Editing a nanobody against CheW

The target was the chemotaxis protein CheW from Spirochaetota.

Target sequence: MDALNKYLFFSVSNDLYCIPIMIVREIIRYEKITPMRDADNYLKGVINLRGKIIPIIDMRLKFGIEAKEYDDRTVFIIVDINGDKEVYNVGIAVDSVSDVIDVNSNQIEKTPEVGFKLKTEYLKGIAKIKNQIAMIIDMNKIVKTEDIIELTN

Starting nanobody, numbered sequentially along the chain: QVQLVESGGGVVQTGDSLMLSCTVSGHSFSEYSFGWFRQTPRKQREFVAAIYDVQGLKIYGNSVKGRFTVSRDNAKNMVYLRMNSLKPEDTAVYFCAVLGKGSFGYEQPEAYDYWGQGTQVTVSS

This is the structural model for those sequences.
Amino acid sequence: MDALNKYLFFSVSNDLYCIPIMIVREIIRYEKITPMRDADNYLKGVINLRGKIIPIIDMRLKFGIEAKEYDDRTVFIIVDINGDKEVYNVGIAVDSVSDVIDVNSNQIEKTPEVGFKLKTEYLKGIAKIKNQIAMIIDMNKIVKTEDIIELTN
Amino acid sequence: QVQLVESGGGVVQTGDSLMLSCTVSGHSFSEYSFGWFRQTPRKQREFVAAIYDVQGLKIYGNSVKGRFTVSRDNAKNMVYLRMNSLKPEDTAVYFCAVLGKGSFGYEQPEAYDYWGQGTQVTVSS
Repeated sequence: MDALNKYLFFSVSNDLYCIPIMIVREIIRYEKITPMRDADNYLKGVINLRGKIIPIIDMRLKFGIEAKEYDDRTVFIIVDINGDKEVYNVGIAVDSVSDVIDVNSNQIEKTPEVGFKLKTEYLKGIAKIKNQIAMIIDMNKIVKTEDIIELTN
Repeated sequence: QVQLVESGGGVVQTGDSLMLSCTVSGHSFSEYSFGWFRQTPRKQREFVAAIYDVQGLKIYGNSVKGRFTVSRDNAKNMVYLRMNSLKPEDTAVYFCAVLGKGSFGYEQPEAYDYWGQGTQVTVSS
């Protein structure tokens, strides 16, 4: 019950984003990625997490932001992605994680159409937390399930 | 094998502060995430707080948010729970525990692999 309105906050290039904690399966430190040759820039490759192959999406590259080399401070957030008939796990590489915060419906506003590097179709809205704004990401709209299936087969 | 031992419990008055400690034995303390739970005799264990190995991410139960602070000291293999503005409703046995890998189920006791014996906190009116 306490988790229903909780969001995991994270940073990419000094901008604040959040996702519902209900879709978060694991948060891990950077691990060496096995690269994939012909994937889109943002699809960095895969990791082997306890025998399971997890594709890694670089959120800087997904947002069209200049790349940053991964280091010990880089975080992978493993999330659930809804496919047609099954749930897939995908990792997102972010610059840092910061907090888990309650976000009530009266703190959520419609996404403005201007001023974003990320397409508004990827957003569920914006969260207003005191004097800060965070972009609420719809992970099902960021990741194409057909790309995930190809990597894990 | 991991062993956890809580300490620092006691009897205090409403409005007081208290700090609980959890000494964790075993290797690779810095790779563990931890939780604090509390239990009264006729209730299930209630989630109090969690602290993750990654970036020290901290999560609090709604009943303690703003009053309690979880922290860790990887050099001393210690986890702490600082409890401020204590209320009679905070009276419980407090447990520390190690969160199992592959789960973000921090509120669920079933997600925790190893538990301490608990320490009693009693807050009088």

Every structure and change in binding described here was predicted by computation, not measured.

The first variant carried V54F in the binder's CDR2, where Val54 rested against the target's Ile27, Ile28 and Val75. With V54F in place, predicted binding was weaker than for the starting design, which served as the reference until a variant bettered it. No reliable bound arrangement emerged, but the ring may have been too bulky for this hydrophobic patch.

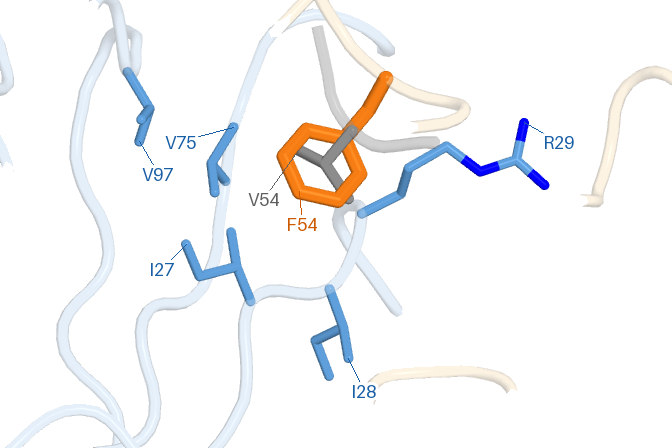
V54F is shown with the old side chain in gray, the new one in orange, and target residues Ile27, Ile28, Arg29, Val75 and Val97 in blue. Dashes in these pictures mark polar contacts in a single prediction; some don't hold up in repeat predictions, and the text doesn't count them.

L57R, also in CDR2, replaced a leucine that touched the target's Leu8 and Asp99. After this edit, the binder was predicted to hold on more loosely than the reference did. Its placement was uncertain. Arginine might have paired with target Asp99, but losing leucine's nonpolar packing probably mattered more.

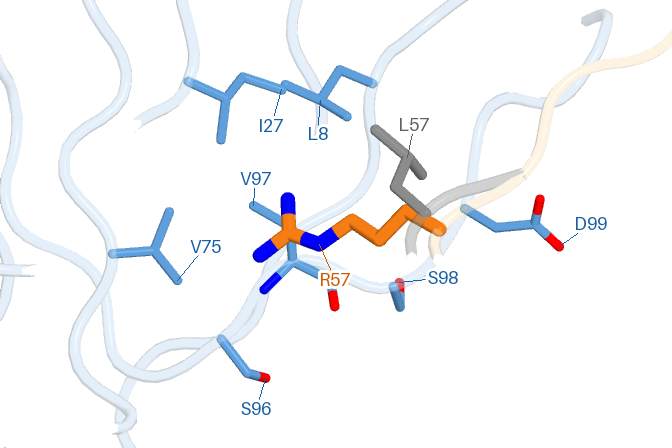
L57R is overlaid on the earlier pose, near target Leu8, Val97 and Asp99.

L57Y put an aromatic ring in place of the same leucine beside target Leu8 and Asp99. This variant lost predicted affinity relative to the reference. It could not be positioned with confidence either, though the result suggested that size or shape mattered here even without a charge.

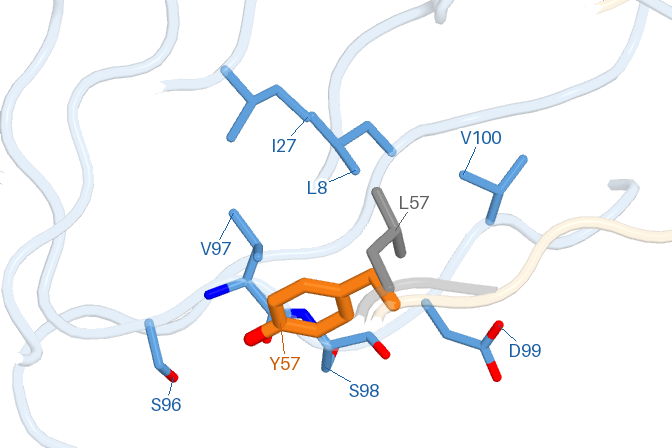
L57Y is overlaid on the earlier pose, near target Leu8, Asp99 and Val100.

V54P changed the valine lying against target Ile27, Ile28 and Val75 to proline. Introduced into the reference, it was a setback for predicted binding, and it yielded no dependable structure of the complex. Proline is small and nonpolar, but it restricts the backbone and removes an amide hydrogen, so it may have distorted the loop.

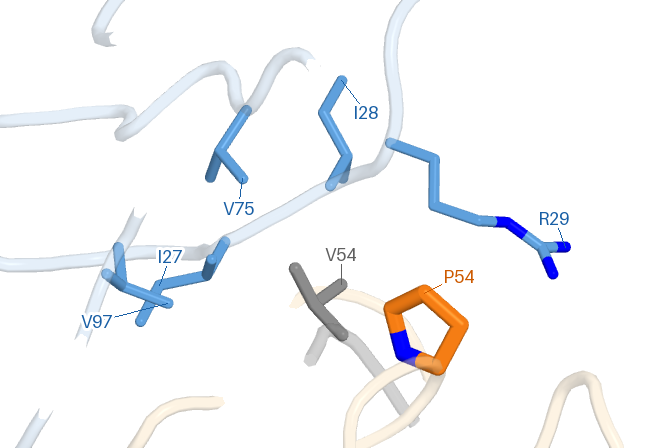
V54P is overlaid on the earlier pose, near target Ile27, Ile28 and Val75.

E107Q removed the charge from a CDR3 glutamate that only grazed the target's Met1, Ala3 and Lys6. The computed verdict was a greatly improved binder, and this variant became the reference. Gln107 merely brushed target Asp2 and Ala3, while the binder's Gln55 gained a hydrogen bond to the backbone of target Val97. Relief of repulsion from target Asp2 may have helped, but such light contacts did not fully explain so large a gain.

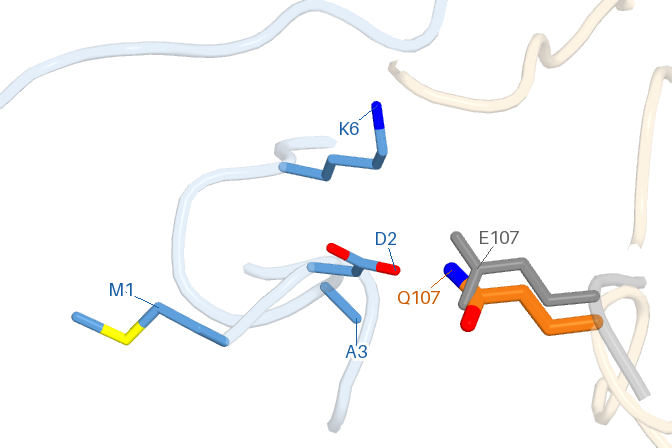
E107Q is shown with target Met1, Asp2, Ala3 and Lys6.

D53N made a similar change from acid to amide in CDR2, where the backbone of Asp53 formed a hydrogen bond with target Arg29. In the prediction, it seemed to diminish affinity sharply compared with the reference. Asn53 kept that bond, but the binder's Gln55 lost its link to target Val97. The aspartate's charge may have attracted the arginine and helped position the loop.

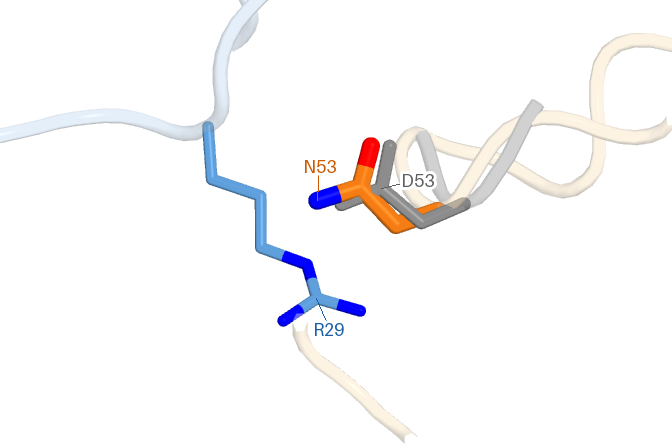
D53N is shown beside target Arg29.

G102Y added a large side chain to a CDR3 glycine that lightly touched target Arg25, Glu26 and Arg50. With G102Y in place, modelled binding was far weaker than for the reference. Tyr102 did lie against target Glu26, Ile28, Leu49 and Arg50, so the contacts alone did not explain the loss. The loop may have depended on glycine's small size or backbone freedom.

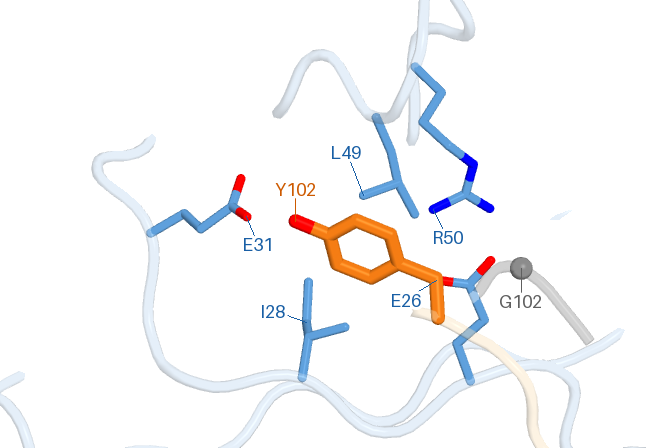
G102Y is shown with target Glu26, Ile28, Leu49 and Arg50.

F104D replaced a CDR3 phenylalanine that nestled against target Ile21, Val24, Arg25 and Ile27 and shared a backbone-to-backbone hydrogen bond with that arginine. After F104D, the binder was expected to grip far more loosely than the reference. The pose shifted, Asp104 barely reached target Arg25, and the binder's Lys65 formed a salt bridge with target Asp102. That bridge apparently could not make up for the lost hydrophobic packing and backbone bond.

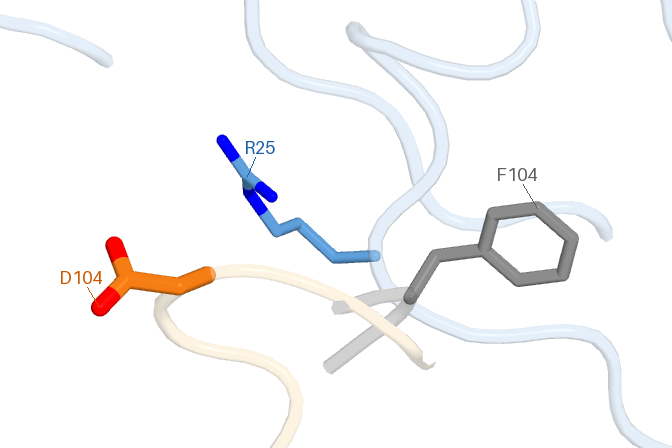
F104D is shown near target Arg25, with the earlier binder overlaid on the new pose.

L57D put a short acid in place of the leucine, which in this reference touched target Leu8, Asp99 and Val100. The variant lost a great deal of predicted affinity and had no trustworthy bound pose. As with arginine and tyrosine, leucine's fit was presumably lost, and repulsion from target Asp99 may have added to the cost.

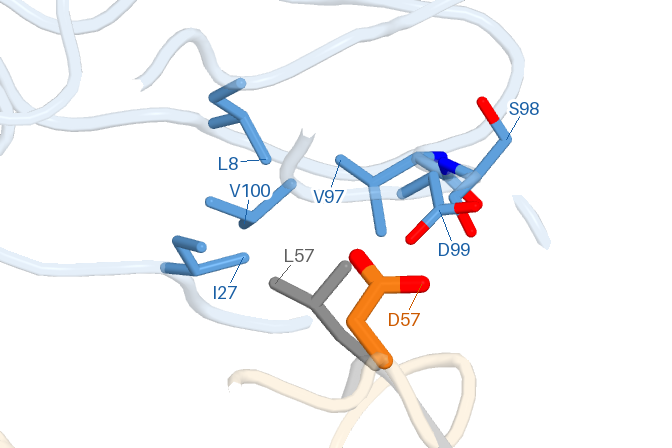
L57D is overlaid on the earlier pose, near target Leu8, Asp99 and Val100.

Y106S shortened a CDR3 tyrosine that leaned on target Ile21. Introduced into the reference, it was a major setback for computed binding. The complex could not be modelled reliably, but serine was probably too small and polar to cover the isoleucine as the ring had.

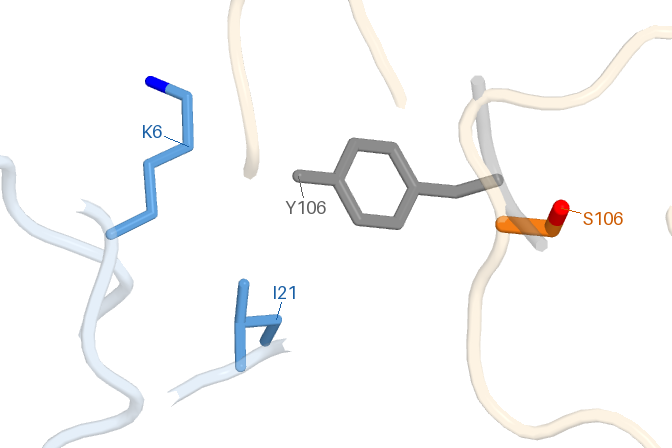
Y106S is overlaid on the earlier pose, near target Lys6 and Ile21.

S103E placed an acid at a CDR3 serine in faint contact with target Arg25. The predicted verdict was an impaired binder compared with the reference. Glu103 still only skimmed the arginine and formed no salt bridge, leaving no clear cause in the contacts. An opposite charge nearby was not enough to produce a pairing.

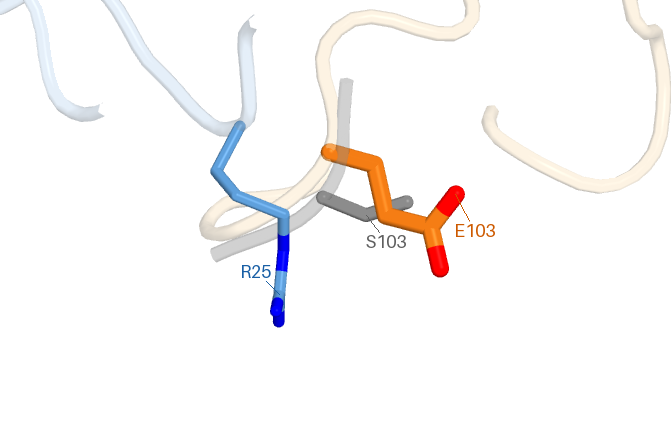
S103E is shown beside target Arg25.

G102R gave a long, positive side chain to the glycine at the edge of target Arg25, Glu26 and Arg50. It seemed to diminish predicted affinity severely relative to the reference, and no convincing pose was found. The target's arginines may have repelled it, but the similar result with neutral tyrosine pointed more simply to a need for glycine.

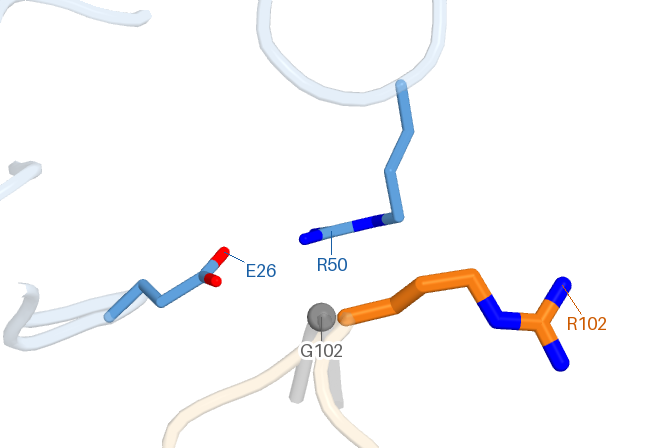
G102R is shown with target Glu26 and Arg50.

Q55K altered the CDR2 glutamine that formed hydrogen bonds to the backbone of target Arg73 and Val97 and touched target Val75 and Ser96. With Q55K in place, predicted binding was much weaker than for the reference. The bound geometry was uncertain. An amide can both donate and accept hydrogen bonds, whereas lysine's longer, charged side chain only donates, which probably suited this site poorly.

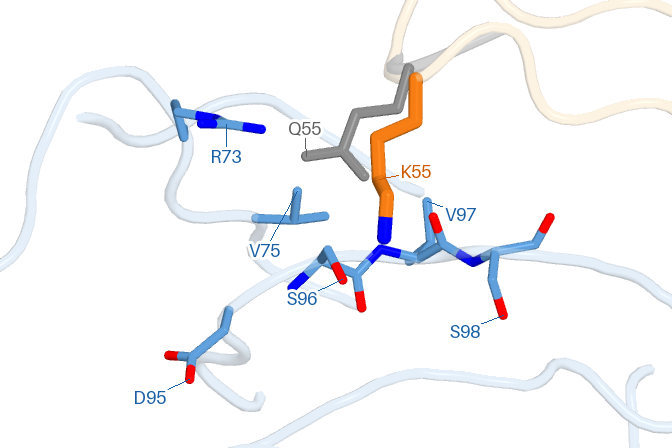
Q55K is overlaid on the earlier pose, near target Arg73, Val75, Ser96 and Val97.

F104W enlarged the ring that sat against target Ile21, Val24, Arg25 and Ile27. After this edit, the modelled binder held on more loosely than the reference did. Trp104 kept those neighbors, but a hydrogen bond to the backbone of target Val24 replaced the backbone pairing with target Arg25. Elsewhere, binder Asn62 met target Asp2, and binder Lys65 formed a salt bridge with target Asp102. The bigger ring may have nudged the loop out of place, while its retained packing could explain why it cost less than aspartate.

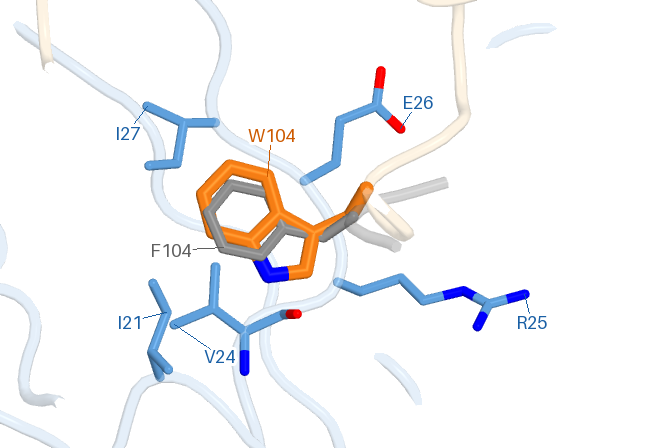
F104W is shown with target Ile21, Val24, Arg25 and Ile27.

K101N exchanged a CDR3 lysine, in marginal contact with target Arg50, for a shorter, neutral residue. The variant gained predicted affinity and became the reference, carrying E107Q with it. Asn101 settled against target Arg50, and the binder's Gly102 gained a backbone-to-backbone hydrogen bond with target Ile27. Removing a positive charge beside the arginine probably let the loop approach more closely.

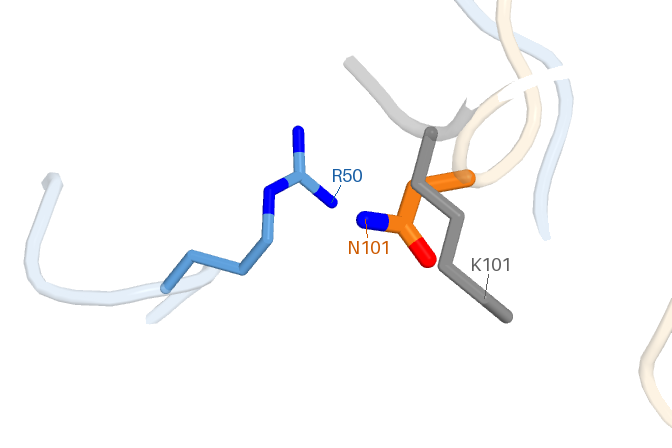
K101N is shown beside target Arg50.

Q55N shortened the glutamine, which by then bonded to the backbone of target Arg73, Asp95 and Val97 and touched target Val75 and Ser96. Introduced into the reference, it was an improvement for predicted binding and was carried forward. Asn55 kept the hydrogen bonds to target Arg73 and Val97 and lay against target Ser96 and Val97, giving up the other contacts. Unlike lysine, it preserved the amide, and its shorter chain may have been less costly to hold still.

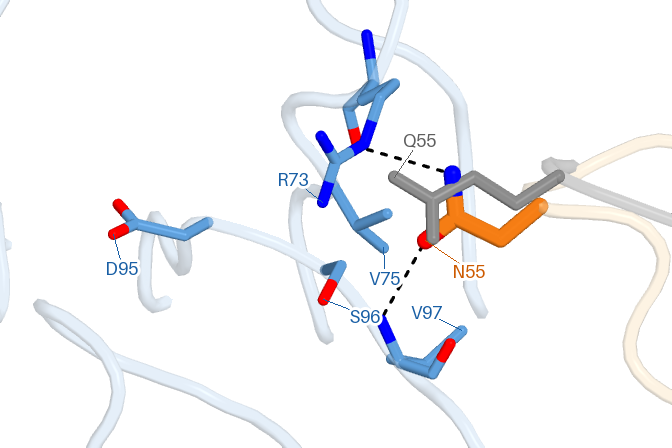
Q55N is shown with target Arg73, Val75, Asp95, Ser96 and Val97.

S28T added a methyl group to a CDR1 serine that had no consistent contact with the target. The computed verdict was a roughly equivalent binder, and the reference stayed as it was. The binder's Thr28 made no lasting contact either, which likely explained the lack of effect.

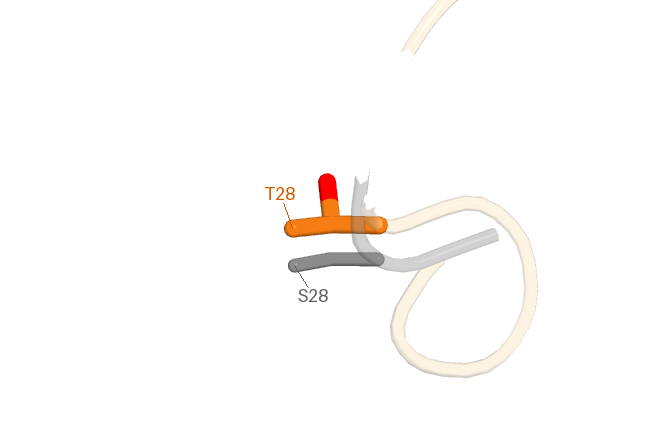
S28T is shown with no target residue near enough to draw.

Q108E put a negative charge on a CDR3 glutamine that did not steadily engage the target. It seemed to leave predicted affinity about level with the reference and was not kept. Glu108 also lacked a stable partner, suggesting that charge mattered much less here than at the binder's neighboring position 107.

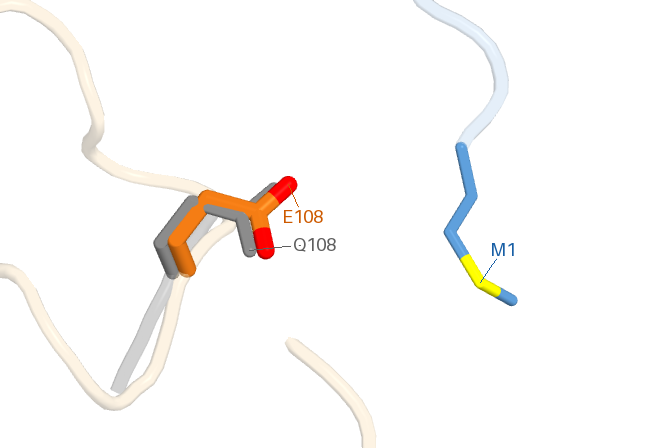
Q108E is shown with target Met1.

The best design overall combined E107Q, K101N and Q55N. It was predicted to bind far better than the starting nanobody, and its interface was modelled with confidence.

Final sequence: QVQLVESGGGVVQTGDSLMLSCTVSGHSFSEYSFGWFRQTPRKQREFVAAIYDVNGLKIYGNSVKGRFTVSRDNAKNMVYLRMNSLKPEDTAVYFCAVLGNGSFGYQQPEAYDYWGQGTQVTVSS

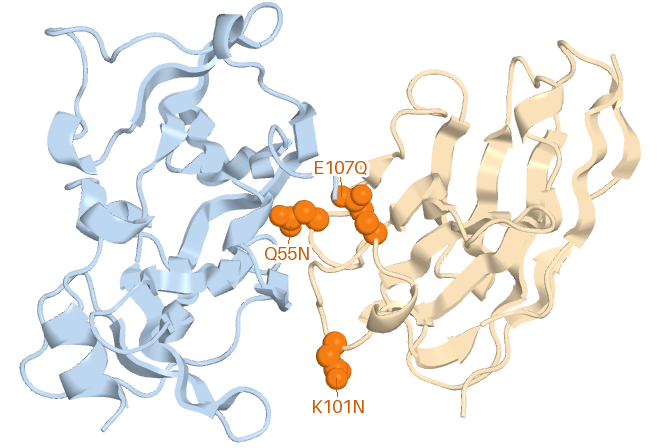
The whole final complex is shown with the target in pale blue, the binder in pale orange, and the side chains that differ from the start as orange spheres.

Against this target, the predictions favored closely fitted hydrophobic side chains in CDR2 and CDR3. In the final design, the binder's Phe104 lay against target Leu8, Ile21, Val24, Arg25, Ile27 and Val100, and its Tyr106 covered target Ile21. The binder's Val54 met target Ile27, Ile28 and Val75, and its Leu57 met target Val97 and Asp99. Every replacement tried at these positions lowered predicted binding. The binder's Tyr52, Ile59 and Asn62 also contacted target Ile27, Val100 and Lys6, respectively, but were never varied.

Around that core, the predictions favored hydrogen bonds to the target's backbone, made by a short amide at binder position 55 and by the main chain of binder Gly102 and Phe104. They preferred neutral amides at binder positions 101 and 107, where the original charges lay near like charges on the target, but an aspartate at position 53, beside target Arg29. On the binder, they argued against larger side chains at 54, 57, 102 and 104, proline at 54, lysine at 55, acids at 57, 103 and 104, and trimming the ring at 106 to serine.